Scientist: The target is coenzyme PQQ synthesis protein D from Candidatus Jettenia, possibly one domain of it. Its sequence is: MIVKSKFPCRDEQCMWRVVENEAIIFSEEGQWLHQLNDMGTEIWNMCDGTLNFTEITDKICDKFDVEREVAEADIQSFIDELSKKGLITLKE

The binder is a 65-residue minibinder, and the parent sequence at the start is: GYHIYRLKNGSEFDVEIFREGAPVTYRFSKENFELVKEKIAEILKKPISSKEQLEEIRRLAKELQ

Predicted structure:
């Protein structure tokens, strides 16, 4: 519930580019380059601080033929992973 | 585990989310991190397809990590 009301936001210190529908993200602090697949990139694009978790899930379920419960779990797991890597912050 | 998401419009595309190993992460020395950023900028200026650009970026990252 708390995660669902929060707004995932790409860390402003990260630089990224989208090439062939895949995001390439540069993390200066650890000298990391992260590459997302096309679906991860769609979620990354939505993480601009304007959509909460529920709204992100709504957009995925509107576009793709997927059970909502499956999408909720997948998106939560993905966003949690990006948050642990310091690529996304969760805002109130 | 992973799930395949299909577009509702009946597209023949399969879209993967949350495959094992995603995102793909490369770590560099400080010197090589600056170098990889410069070389990626050069690759993106080449008159080749974006698919070919991405392949070159992947090869570069593997070489310099």
């Amino acid at each position: 519930m708390i995660v669902k009301s929060k707004f995932p936001c790409r860390d402003e210190q990260c630089m990224w580019r989208v090439v062939e529908n895949e995001a390439i993200i540069f993390s200066e602090e650890g000298q990391w380059l992260h590459q997302l697949n096309d679906m991860g990139t769609e979620i990354w694009n939505m993480c601009d601080g304007t959509l909460n978790f529920t709204e992100i899930t709504d957009k995925i379920c509107d576009k793709f033929d997927v059970e909502r419960e499956v999408a909720e779990a997948d998106i939560q797991s993905f966003i949690d992973e990006l948050s642990k890597k310091g690529l996304i912050t969760l805002k109130e | 585990g992973y799930h395949i998401y299909r577009l509702k419009n009946g597209s023949e595309f399969d879209v993967e989310i949350f495959r094992e190993g995603a995102p793909v992460t490369y770590r560099f020395s400080k010197e090589n991190f600056e170098l990889v950023k410069e070389k990626i900028a050069e690759i993106l200026k080449k008159p080749i397809s974006s698919k070919e650009q991405l392949e070159e970026i992947r090869r570069l990252a593997k070489e310099l990590q």

What is the standing of the structures and outcomes we discuss?

Colleague: All of them are computed. No structure or binding effect here has been measured, so whether any of these designs really binds is unknown.

Scientist: The first step is Leu44Lys, in the binder's first helix. What does it do?

Colleague: The predicted effect is strongly negative, so the parent sequence stays as it is. In the parent, Leu44 lies against the target's Arg17 and Val19, on a strand. With Lys44 the model gives no placement it can trust, so no new contacts can be read. A likely reason is charge: lysine brings a positive group towards Arg17, which is also positive, and gives up the greasy side chain that suits Val19.

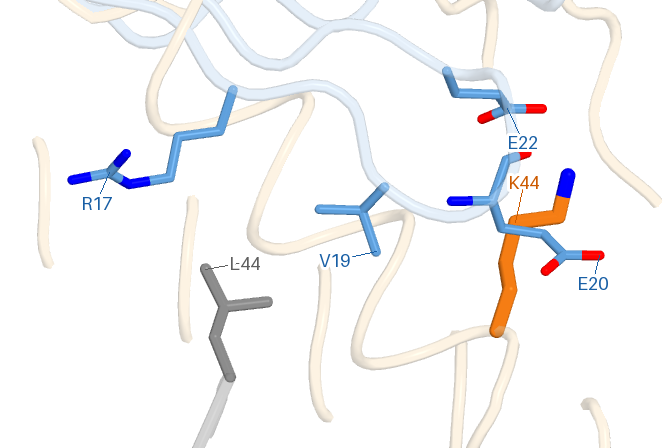
Close-up of Leu44Lys laid onto the parent's pose, with the old side chain in gray, the new one in orange and the target's Arg17, Val19, Glu20 and Glu22 in blue. Dashes in these pictures mark polar contacts in a single prediction; the text goes by what most predictions agree on, which may be fewer bonds.

Scientist: Next is Phe33Pro, at the start of that same helix. How does it rank?

Colleague: Far lower than the parent sequence, which is kept. Phe33 touches a run of target residues: Phe26, Ser27, Glu28, Gln31 and Trp32. For Pro33 the predicted complex is too uncertain to show what replaces them. The loss probably reflects size and aromaticity, since proline is much smaller and has no aromatic ring to set against Phe26 and Trp32.

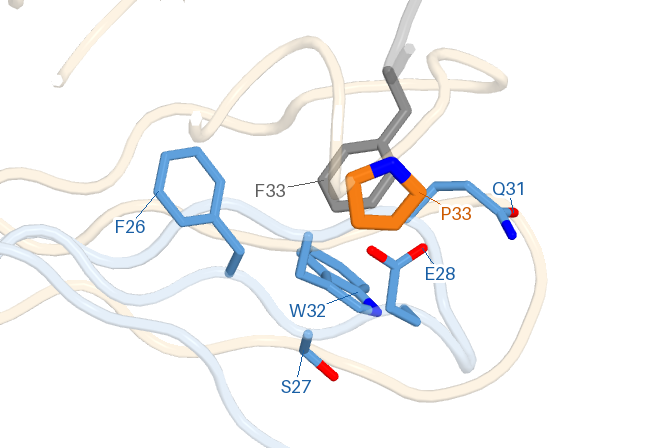
Close-up of Phe33Pro laid onto the parent's pose, with the target's Phe26, Ser27, Glu28, Gln31 and Trp32.

Scientist: The following step is Gln53Arg, in the second helix. Is a charge accepted there?

Colleague: It is inferior by the score, by a plain margin rather than a large one, and is not carried forward. Gln53 has only a slight contact with the target's Val19, so little is there to lose. The arginine variant has no dependable pose. Perhaps a longer, charged side chain suits the neighbourhood of Val19 poorly, but the contacts alone don't explain the drop.

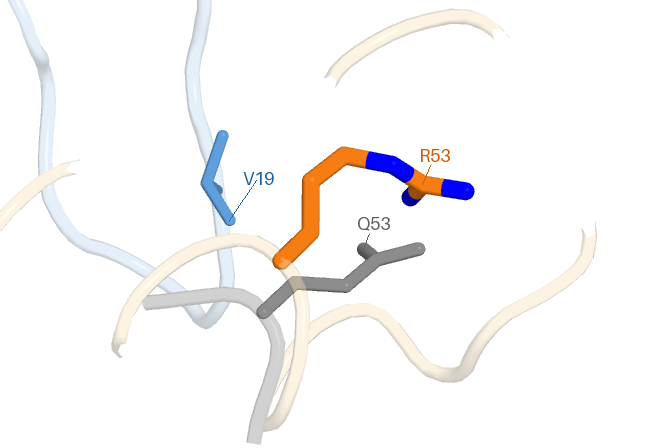
Close-up of Gln53Arg, with the target's Val19.

Scientist: One position along is Leu54Thr. What happens when that leucine is shortened?

Colleague: It is predicted to weaken binding by a large margin, and the parent sequence remains unchanged. Leu54 rests on the target's Val19, Glu20 and Glu22. The placement of Thr54 is unreliable, so its contacts are unknown. Threonine is smaller and more polar, so it would be expected to cover Val19 less well.

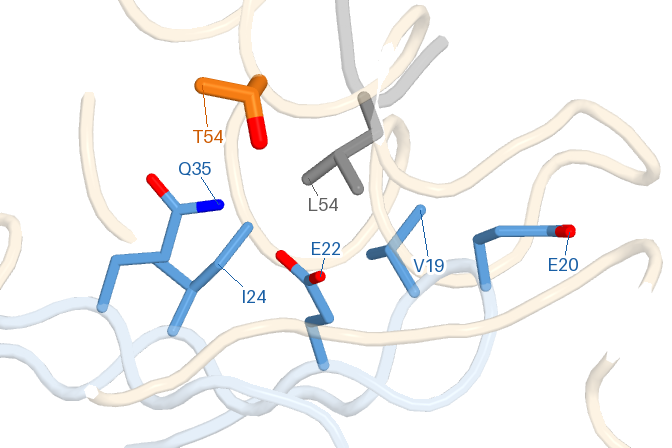
Close-up of Leu54Thr laid onto the parent's pose, with the target's Val19, Glu20, Glu22, Ile24 and Gln35.

Scientist: The step after that is Ala22Ser, in the loop between the binder's second and third strands. What does one added hydroxyl do?

Colleague: The predicted effect is positive and large, so Ala22Ser is carried forward into the parent sequence. Ala22 only grazes the target's Glu81. The side chain of Ser22 instead hydrogen-bonds to the backbone of the target's Asn37 and rests against that residue. Elsewhere, Leu54 loses its contact with Val19. The likely gain is polarity: serine can form a hydrogen bond that alanine's side chain cannot.

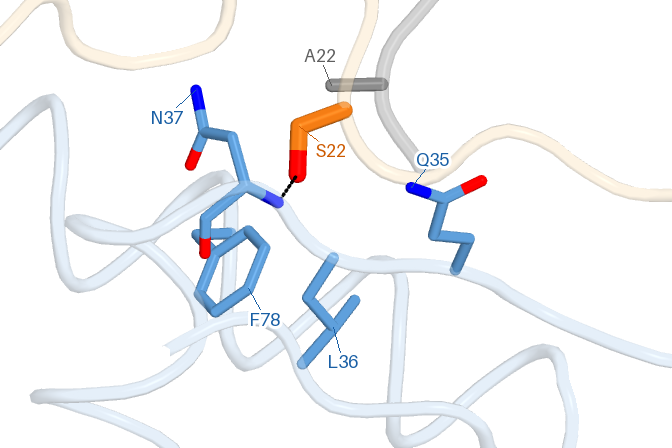
Close-up of Ala22Ser, with the target's Gln35, Leu36, Asn37 and Phe78.

Scientist: Phe33Pro is now tried again, this time on the parent carrying Ser22. Does the new background change the answer?

Colleague: No, it again ranks far lower, and Phe33 stays. The phenylalanine has the same partners as before, from Phe26 to Glu28 and at Gln31 and Trp32, and the proline variant still lacks a trustworthy pose. Besides the lost ring, proline fits poorly within most helices because its backbone has no hydrogen to donate. That may add to the penalty here, though the prediction doesn't separate the two effects.

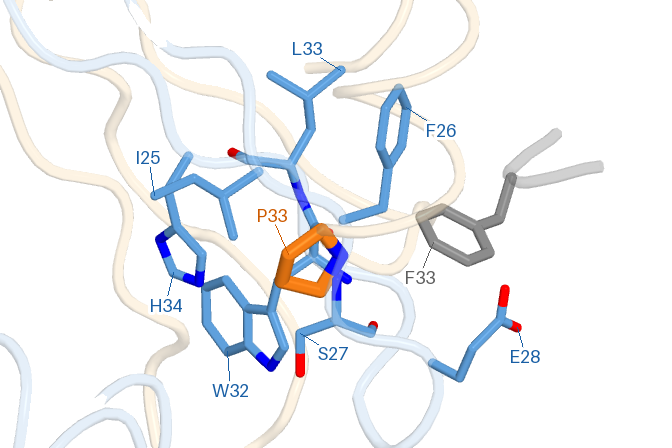
Close-up of Phe33Pro on the Ser22 parent's pose, with the target's Ile25, Phe26, Ser27, Glu28, Trp32, Leu33 and His34.

Scientist: Tyr26Phe, in the third strand, removes only a hydroxyl. How does it fare?

Colleague: It is inferior by the score, and by a lot, so Tyr26 is retained. Tyr26 pairs backbone to backbone with the target's Leu33 and also touches its side chain. Phenylalanine could in principle do both, yet the model doesn't find a firm position for this variant. The hydroxyl has no recorded partner on the target, so the contacts leave this result unexplained.

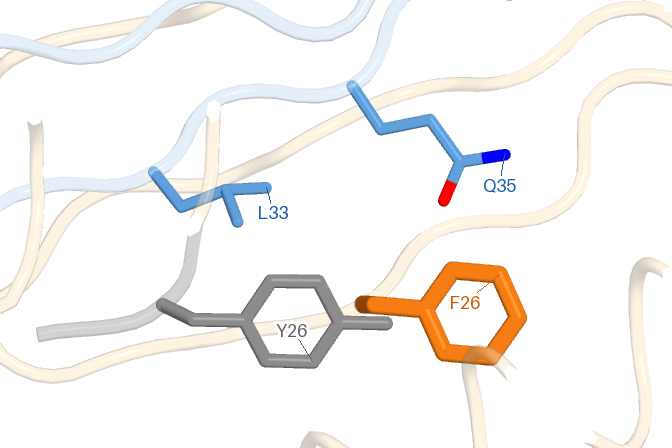
Close-up of Tyr26Phe laid onto the parent's pose, with the target's Leu33 and Gln35.

Scientist: What about Ser29Asp, in the loop just after that strand?

Colleague: The predicted effect is strongly negative, and the parent sequence keeps Ser29. That serine has only a marginal contact with the target's Gln31, and the aspartate variant yields no pose worth reading. The substitution adds a negative charge and some bulk, either of which might be unwelcome, but so slight a contact cannot account for so large a fall.

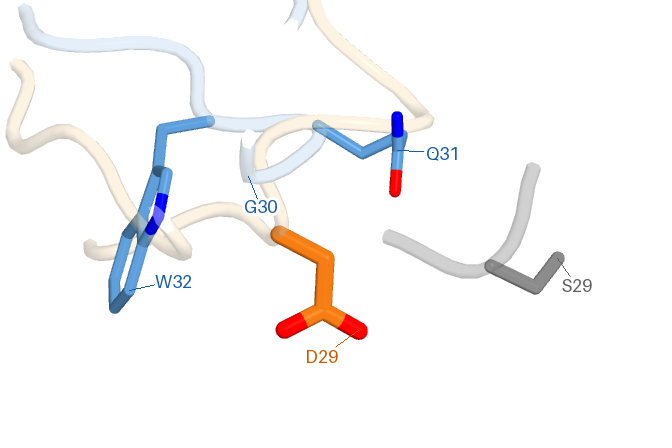
Close-up of Ser29Asp laid onto the parent's pose, with the target's Gly30, Gln31 and Trp32.

Scientist: Arg6Ile moves to the first strand and swaps a charge for a greasy side chain. What is the outcome?

Colleague: It is predicted to weaken binding greatly, so Arg6 stays. The parent's arginine forms a backbone-to-backbone hydrogen bond with the target's Asp65, and no contact of its side chain is recorded. The position of the isoleucine variant is unresolved. Losing a positive charge near the acidic Asp65 may matter, but that is a tentative reading, because isoleucine has a backbone that could make the same bond.

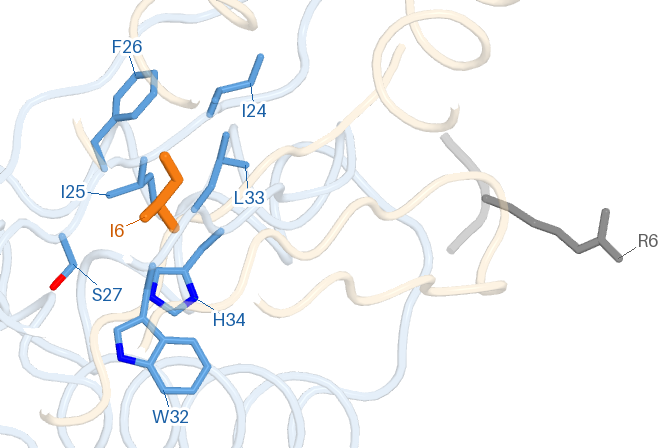
Close-up of Arg6Ile laid onto the parent's pose, with the target's Ile24, Ile25, Phe26, Ser27, Trp32, Leu33 and His34.

Scientist: Ser50Lys, in the second helix, puts a positive charge near the target's Glu20. Does it rank higher or lower?

Colleague: Far lower, and it is not adopted. Ser50 hydrogen-bonds to Glu20 and sits against it. Opposite charges might be expected to help, yet the lysine variant has no settled pose in which to see such a pairing. One possible reason is size: lysine is much longer than serine and may not fit where the small residue does.

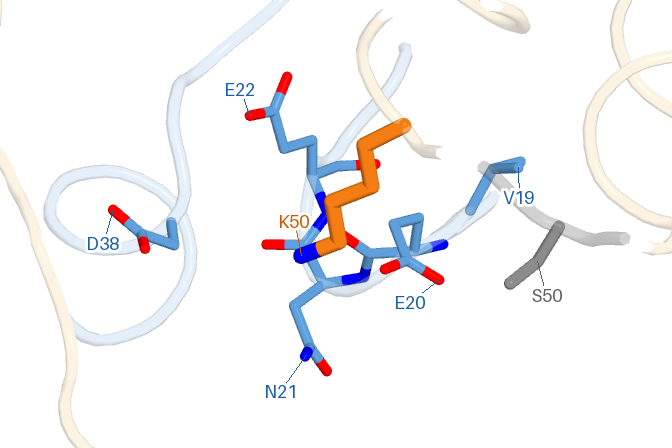
Close-up of Ser50Lys laid onto the parent's pose, with the target's Val19, Glu20, Asn21, Glu22 and Asp38.

Scientist: The next substitution is Lys8Asn, in the loop after the first strand. What changes?

Colleague: The variant is far inferior by the score, and Lys8 is kept. Here the new pose can be read. The side chain of Lys8 hydrogen-bonds to the backbone of the target's Cys61, and the residue touches Asp62, Lys63, Phe64 and Asp65. Asn8 bonds to the backbone of Asp62 instead and keeps only the contacts with Lys63 and Phe64. The backbone pairing with Lys63 survives. Farther away, His3 loses contact with Asp74, and Glu16 moves off Met39 and away from the like-charged Glu42. The likely cost is in length and charge, as asparagine is shorter and cannot offer a positive group to Asp62 and Asp65.

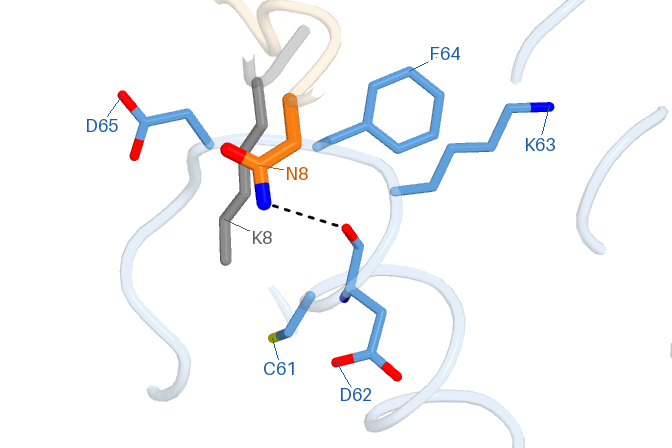
Close-up of Lys8Asn, with the target's Cys61, Asp62, Lys63, Phe64 and Asp65.

Scientist: Back in the first helix, the step is Lys37Ser. What does the prediction say?

Colleague: The predicted effect is negative and large, leaving the parent sequence unchanged. Lys37 forms a salt bridge with the target's Glu28 and lies along Phe26. No reliable geometry emerges for Ser37. Serine is short and uncharged, so it cannot form that salt bridge, which probably explains at least part of the loss.

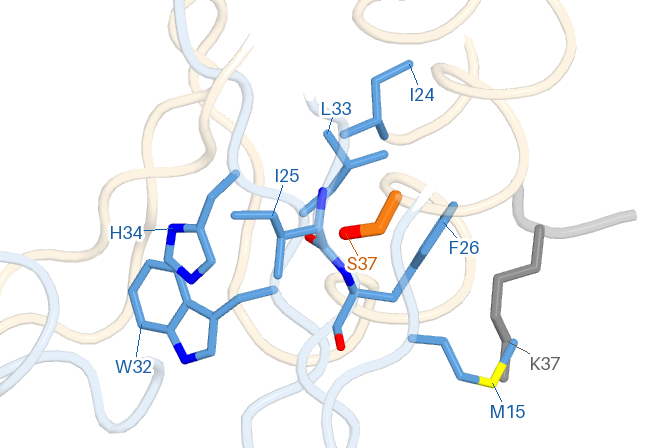
Close-up of Lys37Ser laid onto the parent's pose, with the target's Met15, Ile24, Ile25, Phe26, Trp32, Leu33 and His34.

Scientist: And Lys37Asn, which is somewhat larger than serine but still neutral?

Colleague: It also ranks far lower than the parent sequence, so Lys37 remains. The same salt bridge with Glu28 and contact with Phe26 are at stake, and again the variant's pose is too doubtful to interpret. Two different neutral, shorter residues fail in the prediction, which fits the idea that the positive charge matters here.

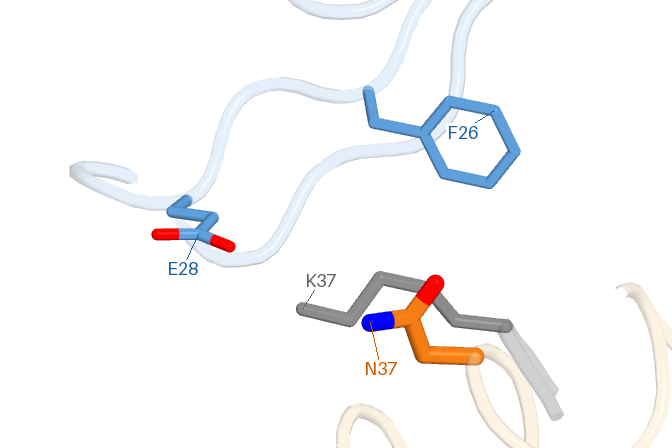
Close-up of Lys37Asn, with the target's Phe26 and Glu28.

Scientist: Arg19Tyr comes next, in the loop after the second strand. Does an aromatic residue find a use there?

Colleague: It is predicted to weaken binding by a large margin, and Arg19 is kept. Arg19 has just a faint contact with the target's Ser77, in a helix. The tyrosine variant has no well-defined placement, so no use for the ring can be seen. A bulky aromatic side chain may be hard to fit in this loop, but the parent's contacts don't explain the size of the loss.

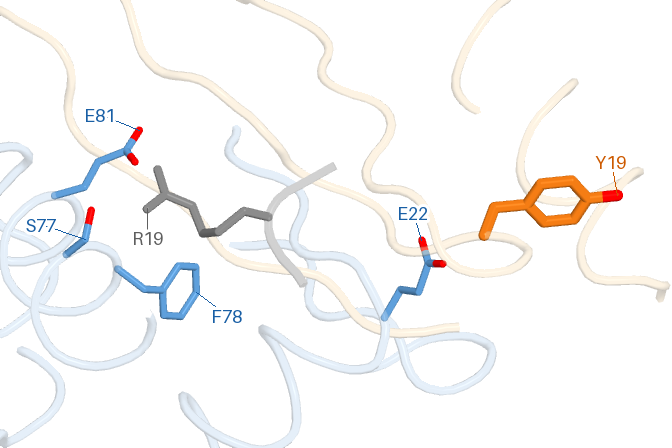
Close-up of Arg19Tyr laid onto the parent's pose, with the target's Glu22, Ser77, Phe78 and Glu81.

Scientist: Glu16Phe, in the second strand, trades a negative charge for an aromatic ring. How does it compare?

Colleague: It is superior by the score, by a plain margin, so Phe16 joins Ser22 in the parent sequence. Glu16 sits near the target's Asp38 and Glu42, both also negative, while touching Asp38, Met39 and Phe64. Phe16 keeps those three contacts and adds one with Glu42. Phe28 also gains contact with Gln31. The improvement plausibly comes from removing the like-charge repulsion and giving Met39 and Phe64 a greasy partner.

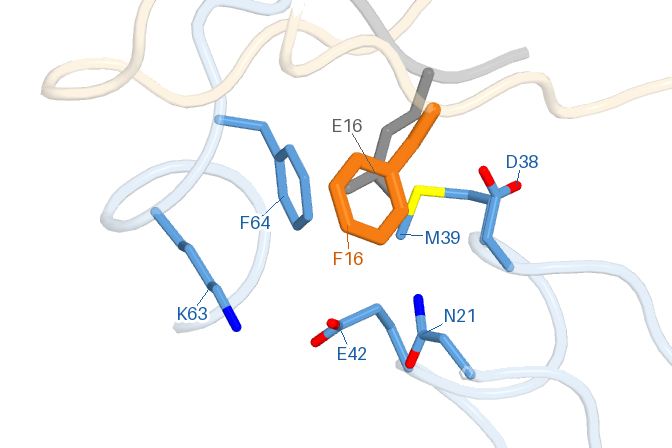
Close-up of Glu16Phe, with the target's Asn21, Asp38, Met39, Glu42, Lys63 and Phe64.

Scientist: On that parent, the step is Pro23Ile, in the loop beside Ser22. What is its effect?

Colleague: Essentially none: the two rank about level, and Pro23 is kept. Pro23 touches the target's Leu36, Glu81, Leu82 and Lys85. Ile23 gives up Leu82 and reaches Phe78, holding the other three. Ser22 gains a backbone pairing with Asn37 and a contact with Phe78, while Arg27 loses its side-chain hydrogen bond to the backbone of Gly30 and Phe28 loses Gln31. One greasy residue replaces another and the gains and losses are mixed, which is consistent with a level result.

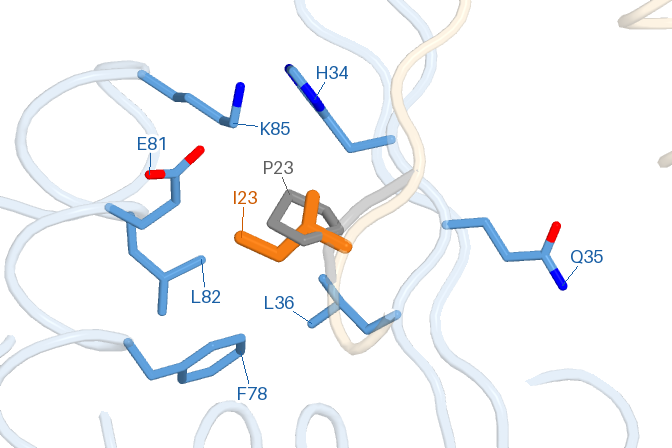
Close-up of Pro23Ile, with the target's His34, Gln35, Leu36, Phe78, Glu81, Leu82 and Lys85.

Scientist: Phe33Pro returns once more, now with both Ser22 and Phe16 present. Is it tolerated?

Colleague: No. It ranks far below the parent sequence, and Phe33 stays. The ring's partners are unchanged, including Phe26 and Trp32, and the model is still unable to place the proline variant with confidence. The same result in three backgrounds suggests that the need for a large aromatic residue here doesn't depend on the changes at positions 16 and 22.

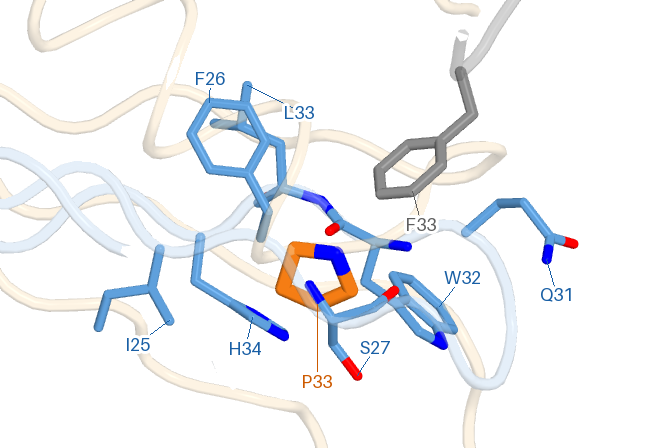
Close-up of Phe33Pro on the parent with Ser22 and Phe16, with the target's Ile25, Phe26, Ser27, Gln31, Trp32, Leu33 and His34.

Scientist: Position 19 is revisited with Arg19Pro. What does the prediction show?

Colleague: The substitution is predicted to strengthen binding, plainly though not dramatically, and is carried forward. In this parent Arg19 only brushes the target's Asn37. Pro19 rests against Asp74, and the neighbouring Phe18 gains Ile75. In exchange, Phe16 loses Glu42 and Pro23 loses Leu36. Proline is more compact than arginine or tyrosine, which may suit this loop, but with contacts both won and lost the cause remains uncertain.

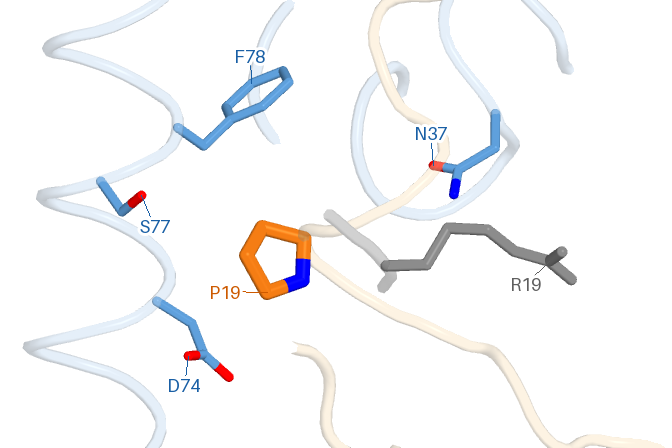
Close-up of Arg19Pro, with the target's Asn37, Asp74, Ser77 and Phe78.

Scientist: Gln53Phe then tests the second helix again, with a greasy ring in place of arginine's charge. Does it do any better?

Colleague: No, it is inferior by a large margin, and Gln53 is retained. As before, Gln53 scarcely meets the target's Val19, and the phenylalanine variant has no convincing pose. Since a charged and an aromatic replacement both rank lower, bulk may be the shared problem, though the contacts cannot confirm it.

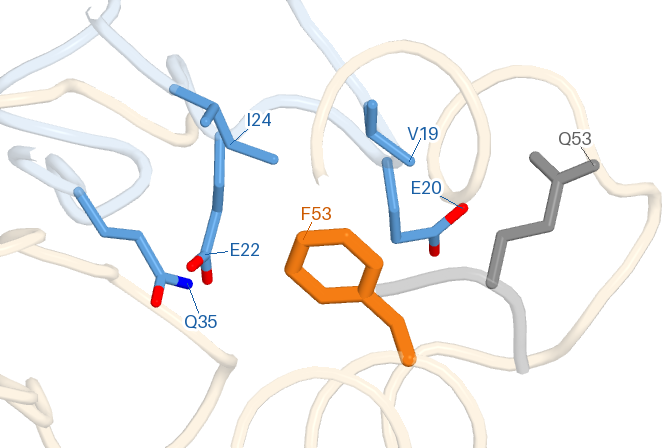
Close-up of Gln53Phe laid onto the parent's pose, with the target's Val19, Glu20, Glu22, Ile24 and Gln35.

Scientist: Which design stands as the best overall, and how does it compare with the start?

Colleague: It is the parent sequence carrying Ala22Ser, Glu16Phe and Arg19Pro. It ranks far higher than the starting design, and its interface is predicted with confidence. The best design is: GYHIYRLKNGSEFDVFIFPEGSPVTYRFSKENFELVKEKIAEILKKPISSKEQLEEIRRLAKELQ

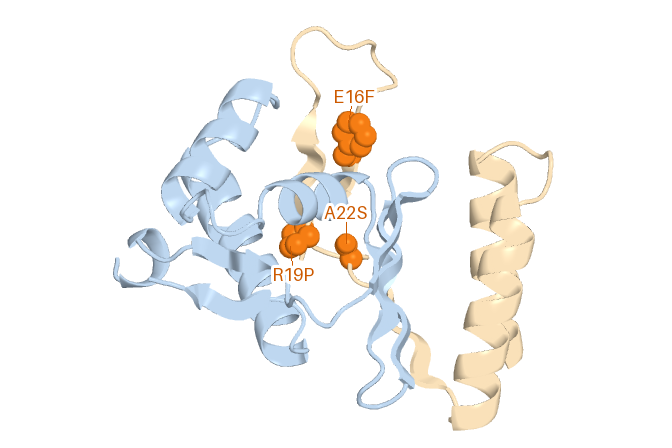
The whole final complex, with the target in pale blue, the binder in pale orange and the side chains that differ from the start as orange spheres.

Scientist: What, then, does this target want from a binder?

Colleague: The predictions favor matching each part of its surface separately. Around the target's Phe26 and Trp32, they favor a large aromatic residue at binder position 33, and beside it a lysine at 37 to pair with Glu28. Proline at 33 and short neutral residues at 37 are best avoided.

Along the target strand containing Arg17 and Val19, they favor leucine at 44 and 54. A positive charge at 44 and a smaller, more polar residue at 54 both rank far lower. Near Glu20, the small Ser50 is preferred to lysine, so an acidic neighbour alone doesn't justify adding a long basic side chain.

Near Asp62 and Asp65, a long, positive Lys8 is favored over asparagine. Facing Met39 and Phe64, position 16 does better with phenylalanine than with glutamate, whose charge sits close to Asp38 and Glu42. At 22, a small residue able to hydrogen-bond to the backbone of Asn37 is favored, and serine fills that role. Position 23 accepts proline or isoleucine about equally.

Other preferences are clear in rank but not in cause. The predictions favor proline at 19 and disfavor tyrosine, and they favor keeping Arg6, Tyr26, Ser29 and Gln53 over the replacements tried. A position with few contacts is therefore not automatically free to change.

Scientist: And the contacts that no step tests?

Colleague: His3 and Tyr5 both hydrogen-bond to the target's Asp74, Phe18 sits among Met39, Ile43, Ile75 and Phe78, and Arg58 forms a salt bridge with Glu22. They look important in the modelled interface, and keeping them is the cautious choice, but their individual value remains untested even in prediction.